# Side-chain swaps in a minibinder for a DOPA 4,5-dioxygenase family protein

The target is a DOPA 4,5-dioxygenase family protein from Gammaproteobacteria.

Target sequence: MSSNPHTQDHNLTNEQGNDLSNSHDSYHAHFYFDESSLALVTVLRTTIRDELGLEVGNLNTRLVGPHPQWSFAATFHHADFAAFVPWVKENRQDLSVLIHAVTGDDLIDHTEHVHWLGSAIKLDLSSF

Starting binder: MTPEEAAELGQELYKKGASAEELKKRKAEAIAKIKASGKPFTQSERSMIEVWDIFIDFIEQKEQ

The two are predicted to dock like this:
């Protein structure tokens, strides 16, 4: 059995049984928050954008799309996966973070191509 | 965080009923959690405290 370190660092262990390896071109990471964690996510969003150089969306203080809590998104790609995913694990503290592939099919992306860090949150899929 | 982003977030917090007193409590709780670790504040933790102060100052202005 190979103990290749890059393979171990690139693969997500899915807490809900879904498998998300670094086999896609693009991903979103959604960070869920509330008033008590707003300052943390503001710093994380700024760090992701300014230090890590990744695209970020707005800090949503209202419910948008399938997201049942306040959230912001970061977009990252295949080349970013090996560095970004461990960074998220190390910096999210108690936040729930959804990582999903972006394939062009929103329903599959939010059901089959997902991985949760922290507590999973039930998405509102009715708009897909 | 740009000044424009800070103003937009502060306005949204104020519209949703956040008060400066409530935000000060949240800031104090966050600092207490960090101090309980026994470690010096990291740059990220110092940045988080600055963000709390930005929102508190904004909302105090709105409350005047």
């Amino acid at each position: 059995m190979s103990s290749n370190p890059h393979t171990q660092d690139h693969n997500l262990t899915n807490e809900q049984g879904n498998d998300l390896s670094n086999s896609h071109d693009s991903y979103h990471a959604h960070f869920y928050f509330d008033e008590s964690s707003l300052a943390l996510v503001t710093v994380l969003r700024t760090t992701i954008r300014d230090e890590l150089g990744l695209e970020v969306g707005n800090l949503n203080t209202r419910l948008v799309g399938p997201h049942p809590q306040w959230s912001f998104a970061a977009t990252f790609h295949h080349a970013d996966f090996a560095a970004f995913v461990p960074w998220v694990k190390e910096n999210r503290q108690d936040l729930s973070v959804l990582i999903h592939a972006v394939t062009g099919d929103d329903l599959i992306d939010h059901t089959e191509h997902v991985h949760w860090l922290g507590s999973a949150i039930k998405l509102d899929l009715s708009s897909f | 965080m740009t000044p424009e982003e800070a103003a937009e977030l502060g306005q949204e917090l104020y519209k949703k009923g956040a008060s400066a007193e409530e935000l000060k409590k949240r800031k104090a709780e966050a600092i207490a959690k960090i101090k309980a670790s026994g470690k010096p504040f990291t740059q990220s933790e110092r940045s988080m405290i600055e963000v709390w102060d930005i929102f508190i100052d904004f909302i105090e202005q709105k409350e005047q």

All structures here are predicted, and every binding outcome is computed from them rather than measured.

## E5Q + K33R + V51T

What happens with one swap in each of the binder's three helices?

Result: Predicted affinity decreases. Neither this variant nor the starting design can be placed reliably on the target, so contacts offer no explanation. The starting design remains the parent, the best design so far.

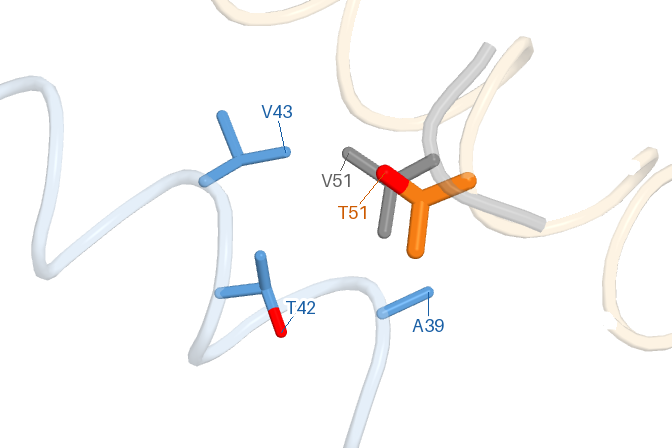
V51T near target A39, T42 and V43, with the old side chain gray, the new one orange and target residues blue. The close-ups each come from a single predicted structure, whose polar contacts are dashed; the text follows the consensus of the predictions, so the two can differ.

## M1T

Does threonine suit the binder's N-terminal loop?

Result: The variant is predicted to bind more tightly and becomes the parent. A credible pose appears, with binder T1 resting against target T42 and hydrogen-bonding to target T46. Threonine's hydroxyl, which methionine lacks, may help anchor this end.

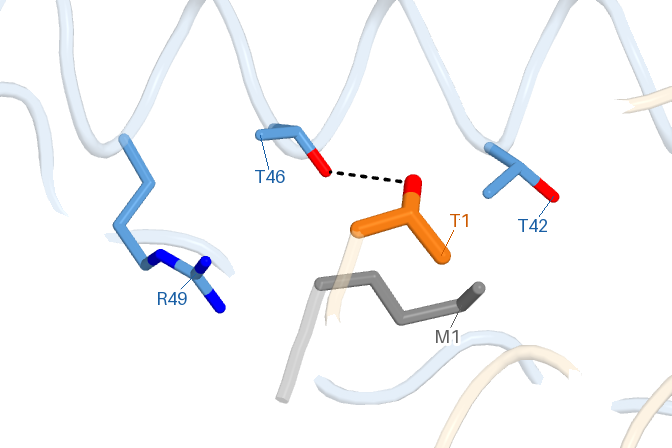
M1T beside target T42, T46 and R49.

## L9V + K33V + F55E

How do two valines and a glutamate fare?

Result: Predicted affinity falls sharply, and the pose becomes uncertain. In the parent, L9 touches target L38, T42 and L59, K33 forms a salt bridge with target D94, and F55 covers target L38 and A39. Lost packing, the lost charge pair or both could be responsible.

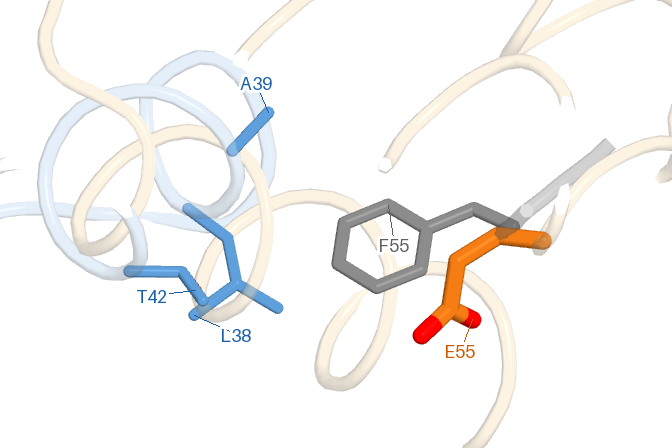
F55E overlaid on the parent's pose, with target L38, A39 and T42.

## R26Q + V51L + W52M

What follows from one swap in helix 2 and two in helix 3?

Result: The combination is predicted to be deleterious, leaving no dependable pose. The parent's R26 meets target S36, its V51 meets target A39 and T42, and its W52 meets target S36 and A39. Leucine and methionine remain hydrophobic, so shape may matter, but no swap is isolated.

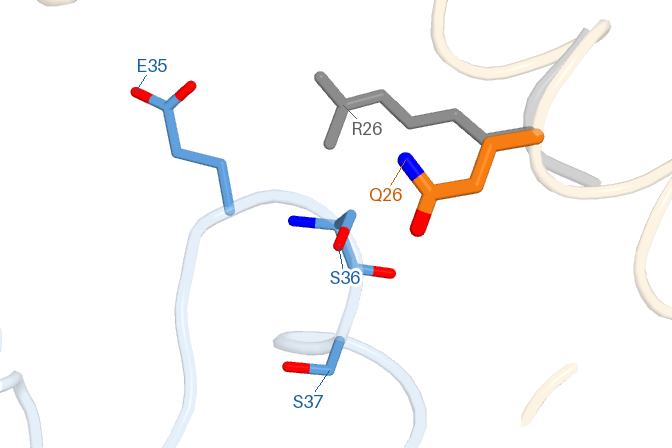
R26Q overlaid on the parent's pose, with target E35, S36 and S37.

## T2N

Does asparagine at binder position 2 matter?

Result: The swap is predicted to be neutral and is not kept. Neither loop residue holds a lasting target contact. Elsewhere, binder R26 gains a salt bridge to target E35, perhaps offset as binder E22 nears that same negative charge and binder L9 leaves target L38.

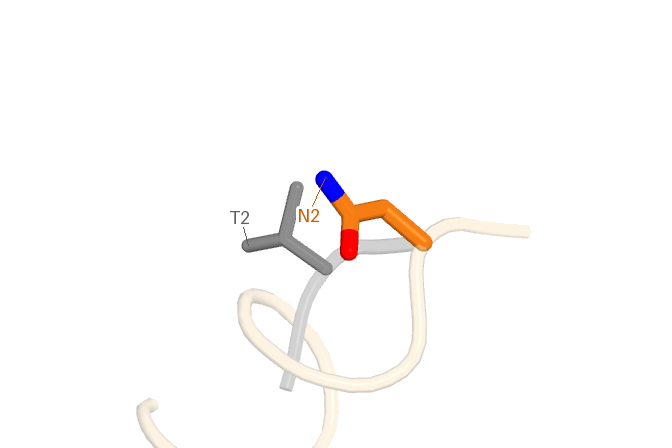
T2N, with no target residue close enough to draw.

## E5L + K16R + F55N

What if two helix 1 swaps accompany asparagine at binder position 55?

Result: Binding is predicted to be weaker, with no reliable placement. In the parent, E5 forms salt bridges with target R45 and R49, and K16 lies against target W70. Leucine cannot make those bridges, and asparagine probably replaces F55's packing poorly, though the effects cannot be separated.

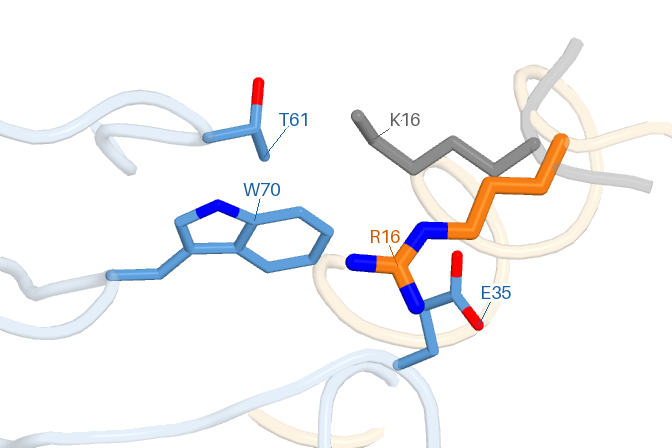
K16R overlaid on the parent's pose, with target E35, T61 and W70.

## F55A

Can alanine stand in for this helix 3 phenylalanine?

Result: The swap is predicted to be strongly deleterious, and the pose is no longer well defined. A methyl group probably cannot cover target L38 and A39 as the ring does.

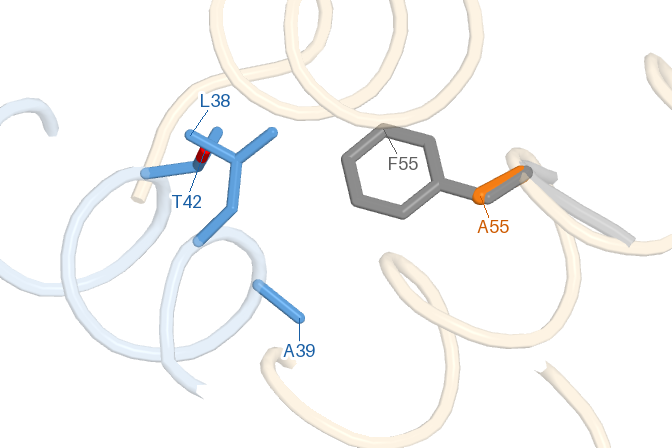
F55A overlaid on the parent's pose, with target L38, A39 and T42.

## L9I + K16E + S47E

How does the binder respond to an isoleucine and two glutamates?

Result: Predicted affinity decreases greatly, and no trustworthy pose remains. The parent's K16 and S47 touch target W70 and V43 respectively, nonpolar partners that may disfavor glutamate. Isoleucine could also disturb binder position 9's fit against target L38, T42 and L59.

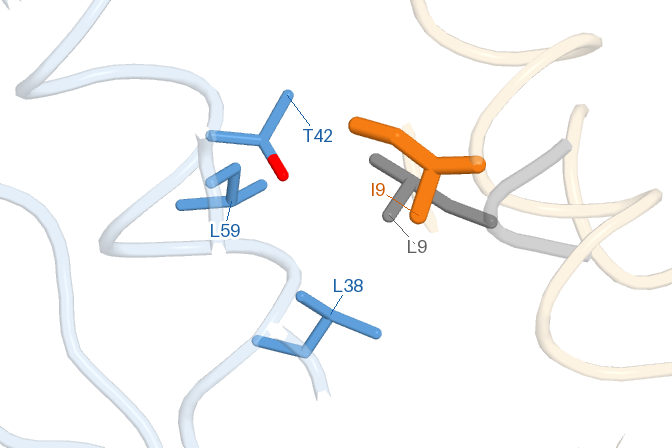
L9I near target L38, T42 and L59.

## V51G

What does removing the side chain at binder position 51 do?

Result: Much weaker binding is predicted, with an uncertain pose. Valine sits against target A39 and T42. Glycine presumably gives up that packing and may also loosen helix 3.

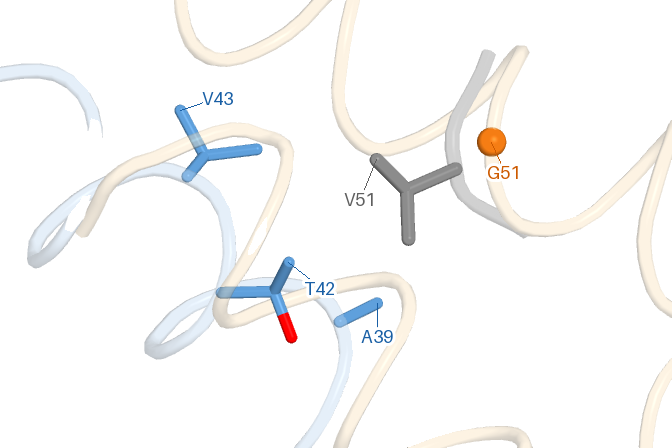
V51G overlaid on the parent's pose, with target A39, T42 and V43.

## K16R + R26Y + S37K

What comes of arginine in helix 1 with tyrosine and lysine in helix 2?

Result: Predicted affinity increases greatly, and all three swaps enter the parent. Binder R16 keeps the contact with target W70 and adds a hydrogen bond to the backbone of target T61. Binder Y26 still touches target S36 and now also packs against and hydrogen-bonds to target E35.

Binder position 37 makes no lasting contact either way, and binder E22 approaches the like charge of target E35. The new hydrogen bonds and packing plausibly explain the gain, but no single swap can take the credit.

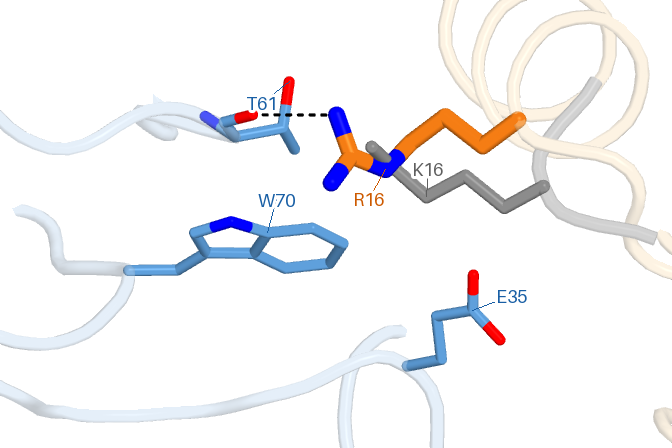
K16R beside target E35, T61 and W70.

## Y26N

Can a smaller polar residue serve at binder position 26?

Result: This variant is predicted to bind far more weakly. Asparagine still touches target S36 but loses both the packing and the hydrogen bond with target E35, probably because it is too short.

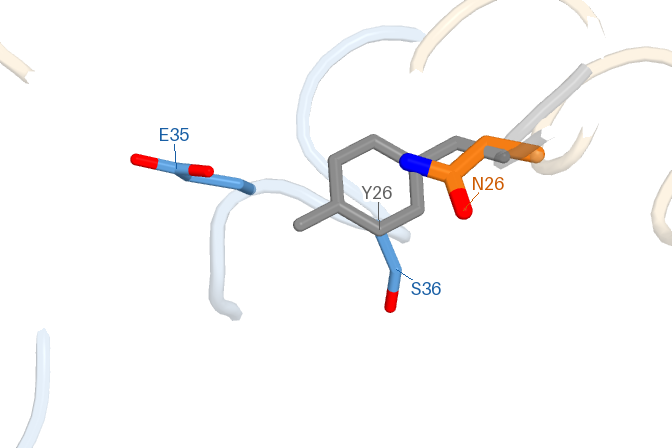
Y26N beside target E35 and S36.

## E45G

How does glycine fare at binder position 45?

Result: Predicted affinity drops steeply. Binder E45 only grazes target Q93, and glycine makes no stable contact, yet the pose shifts. Binder T1 loses target T42 and T46, and binder E5 loses its salt bridge to target R49. The effect may be indirect, through a more flexible helix 3.

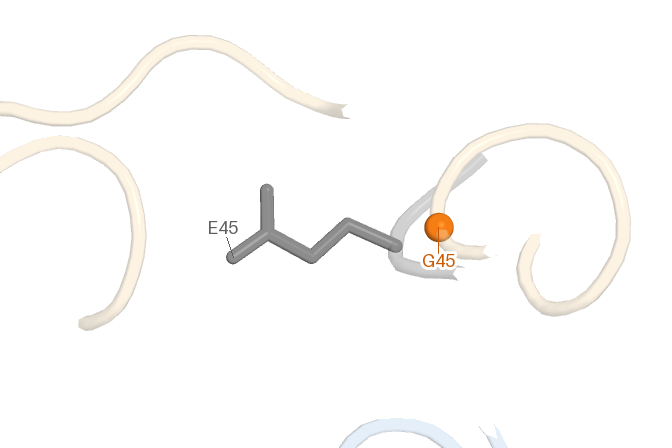
E45G with the parent overlaid on the new pose and no target residue close enough to draw.

## F55Q

Does glutamine suit binder position 55?

Result: A large decrease in affinity is predicted. The binder adopts a different pose, in which Q55 has no consistent partner. A polar amide seems a poor match for the nonpolar patch at target L38 and A39.

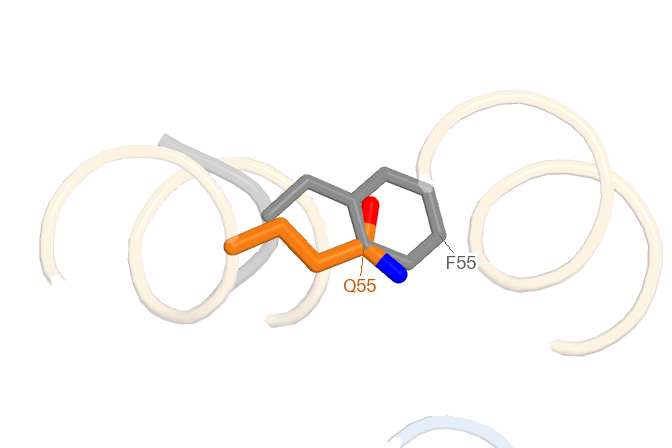
F55Q with the parent overlaid on the new pose and no target residue near enough to show.

## M48Y

What does an aromatic ring do at binder position 48?

Result: The swap is predicted to be highly deleterious. Tyrosine keeps methionine's contacts with target A39 and L40, adds target V43 and Q93, and hydrogen-bonds to the latter. These contacts do not explain the loss, although a rigid ring might fit with more strain.

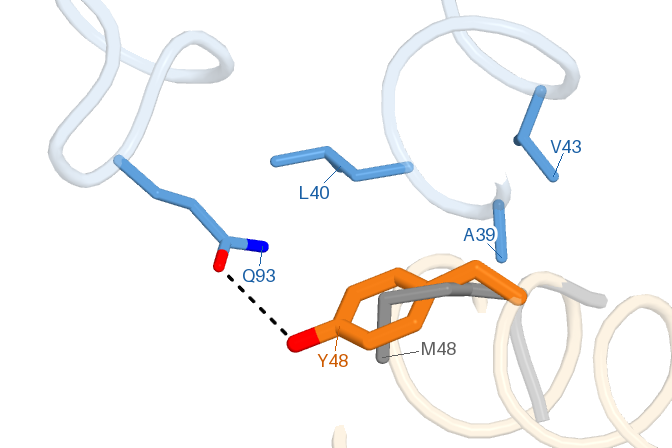
M48Y among target A39, L40, V43 and Q93.

## E12R + R16S + F55M

What happens when two helix 1 charges change alongside binder position 55?

Result: Predicted binding is much weaker, and the pose differs. Binder positions 12 and 16 both lose hydrogen bonds to target T61, and S16 merely brushes target L38 where arginine lay against target W70. Binder M55 meets target V43 instead of L38 and A39. Any of the swaps could contribute.

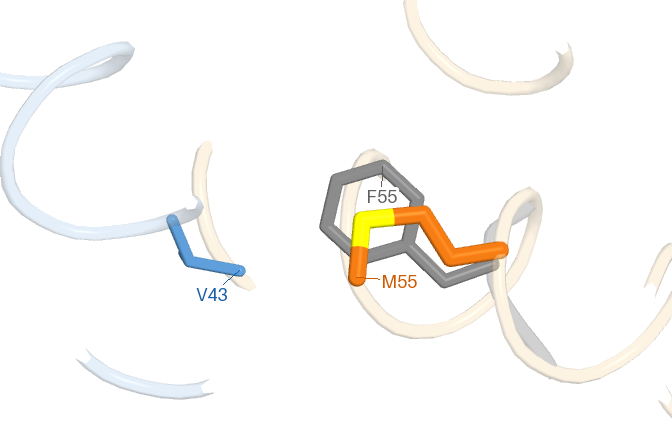
F55M near target V43, with the parent overlaid on the new pose.

## Y26L

Can leucine take tyrosine's place in helix 2?

Result: Predicted affinity decreases sharply. Binder L26 preserves the packing against target E35 and S36 but cannot hydrogen-bond to E35. Together with Y26N, this suggests that the site favors tyrosine's combination of reach, ring and hydroxyl.

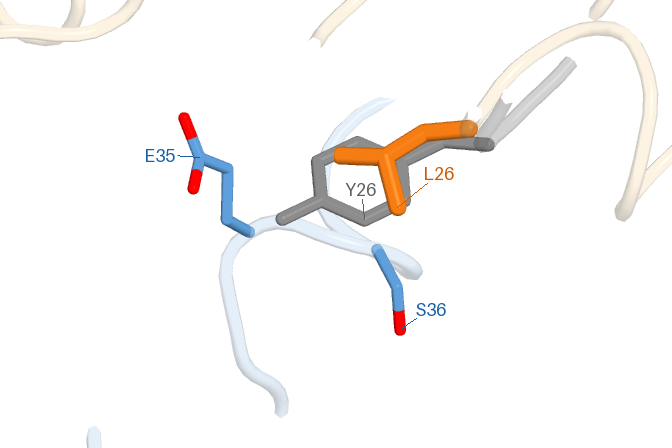
Y26L beside target E35 and S36.

## S44I

How does a larger, nonpolar residue fare at binder position 44?

Result: The swap is predicted to be beneficial and is carried forward. Serine scarcely reaches target V43, whereas isoleucine nestles against target V43, L44, W87 and N91. Covering this largely hydrophobic patch probably strengthens helix 3's hold.

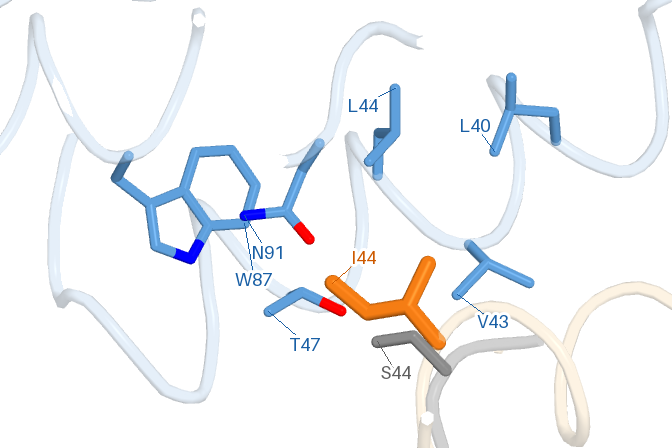
S44I among target L40, V43, L44, T47, W87 and N91.

## F55M

What does methionine at binder position 55 do by itself?

Result: Predicted affinity is essentially unchanged, so the parent keeps F55. Methionine holds target L38 but not A39. Binder R16 gains packing with target T61, while binder E5 loses its bridge to target R49 and binder V51 leaves target T42.

A long hydrophobic side chain may suffice here. That casts suspicion on E12R and R16S in the earlier combination, although its parent lacked I44.

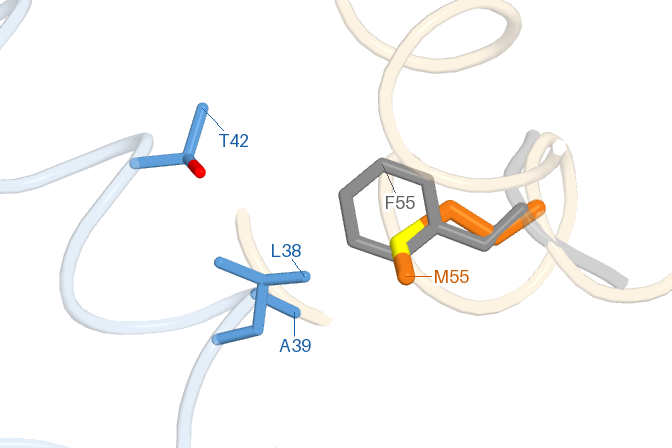
F55M beside target L38, A39 and T42.

## The final design: M1T + K16R + R26Y + S37K + S44I

The best design overall has a confidently modelled interface and is predicted to bind far more tightly than the start.

Final sequence: TTPEEAAELGQELYKRGASAEELKKYKAEAIAKIKAKGKPFTQIERSMIEVWDIFIDFIEQKEQ

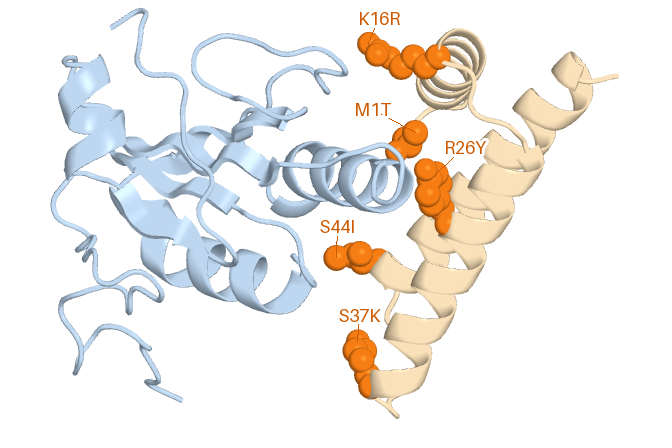
The final complex, with the target pale blue, the binder pale orange and side chains that differ from the start as orange spheres.

## What the predictions favor

The predictions favor hydrophobic coverage of the target helix around L38, A39, T42 and V43. Binder L9, L13, I44, M48, V51, W52 and F55 supply it. Single swaps support isoleucine over serine at 44, methionine over tyrosine at 48, valine over glycine at 51, and phenylalanine or methionine at 55.

Around this core, they favor binder T1 hydrogen-bonding to target T46, and binder Y26 against target E35 and S36, although the tyrosine's hydrogen bond is absent from the final model. Binder R16 reaches target T61 and W70, while binder E5 and K33 pair with target R49 and D94 respectively. Support for these charged residues is less direct, since they change only in combinations.

In the binder, the predictions argue against small or polar residues at 55, asparagine or leucine at 26, and glycine at 45 or 51 in helix 3. Extra contacts alone, as with tyrosine at 48, do not ensure tighter predicted binding.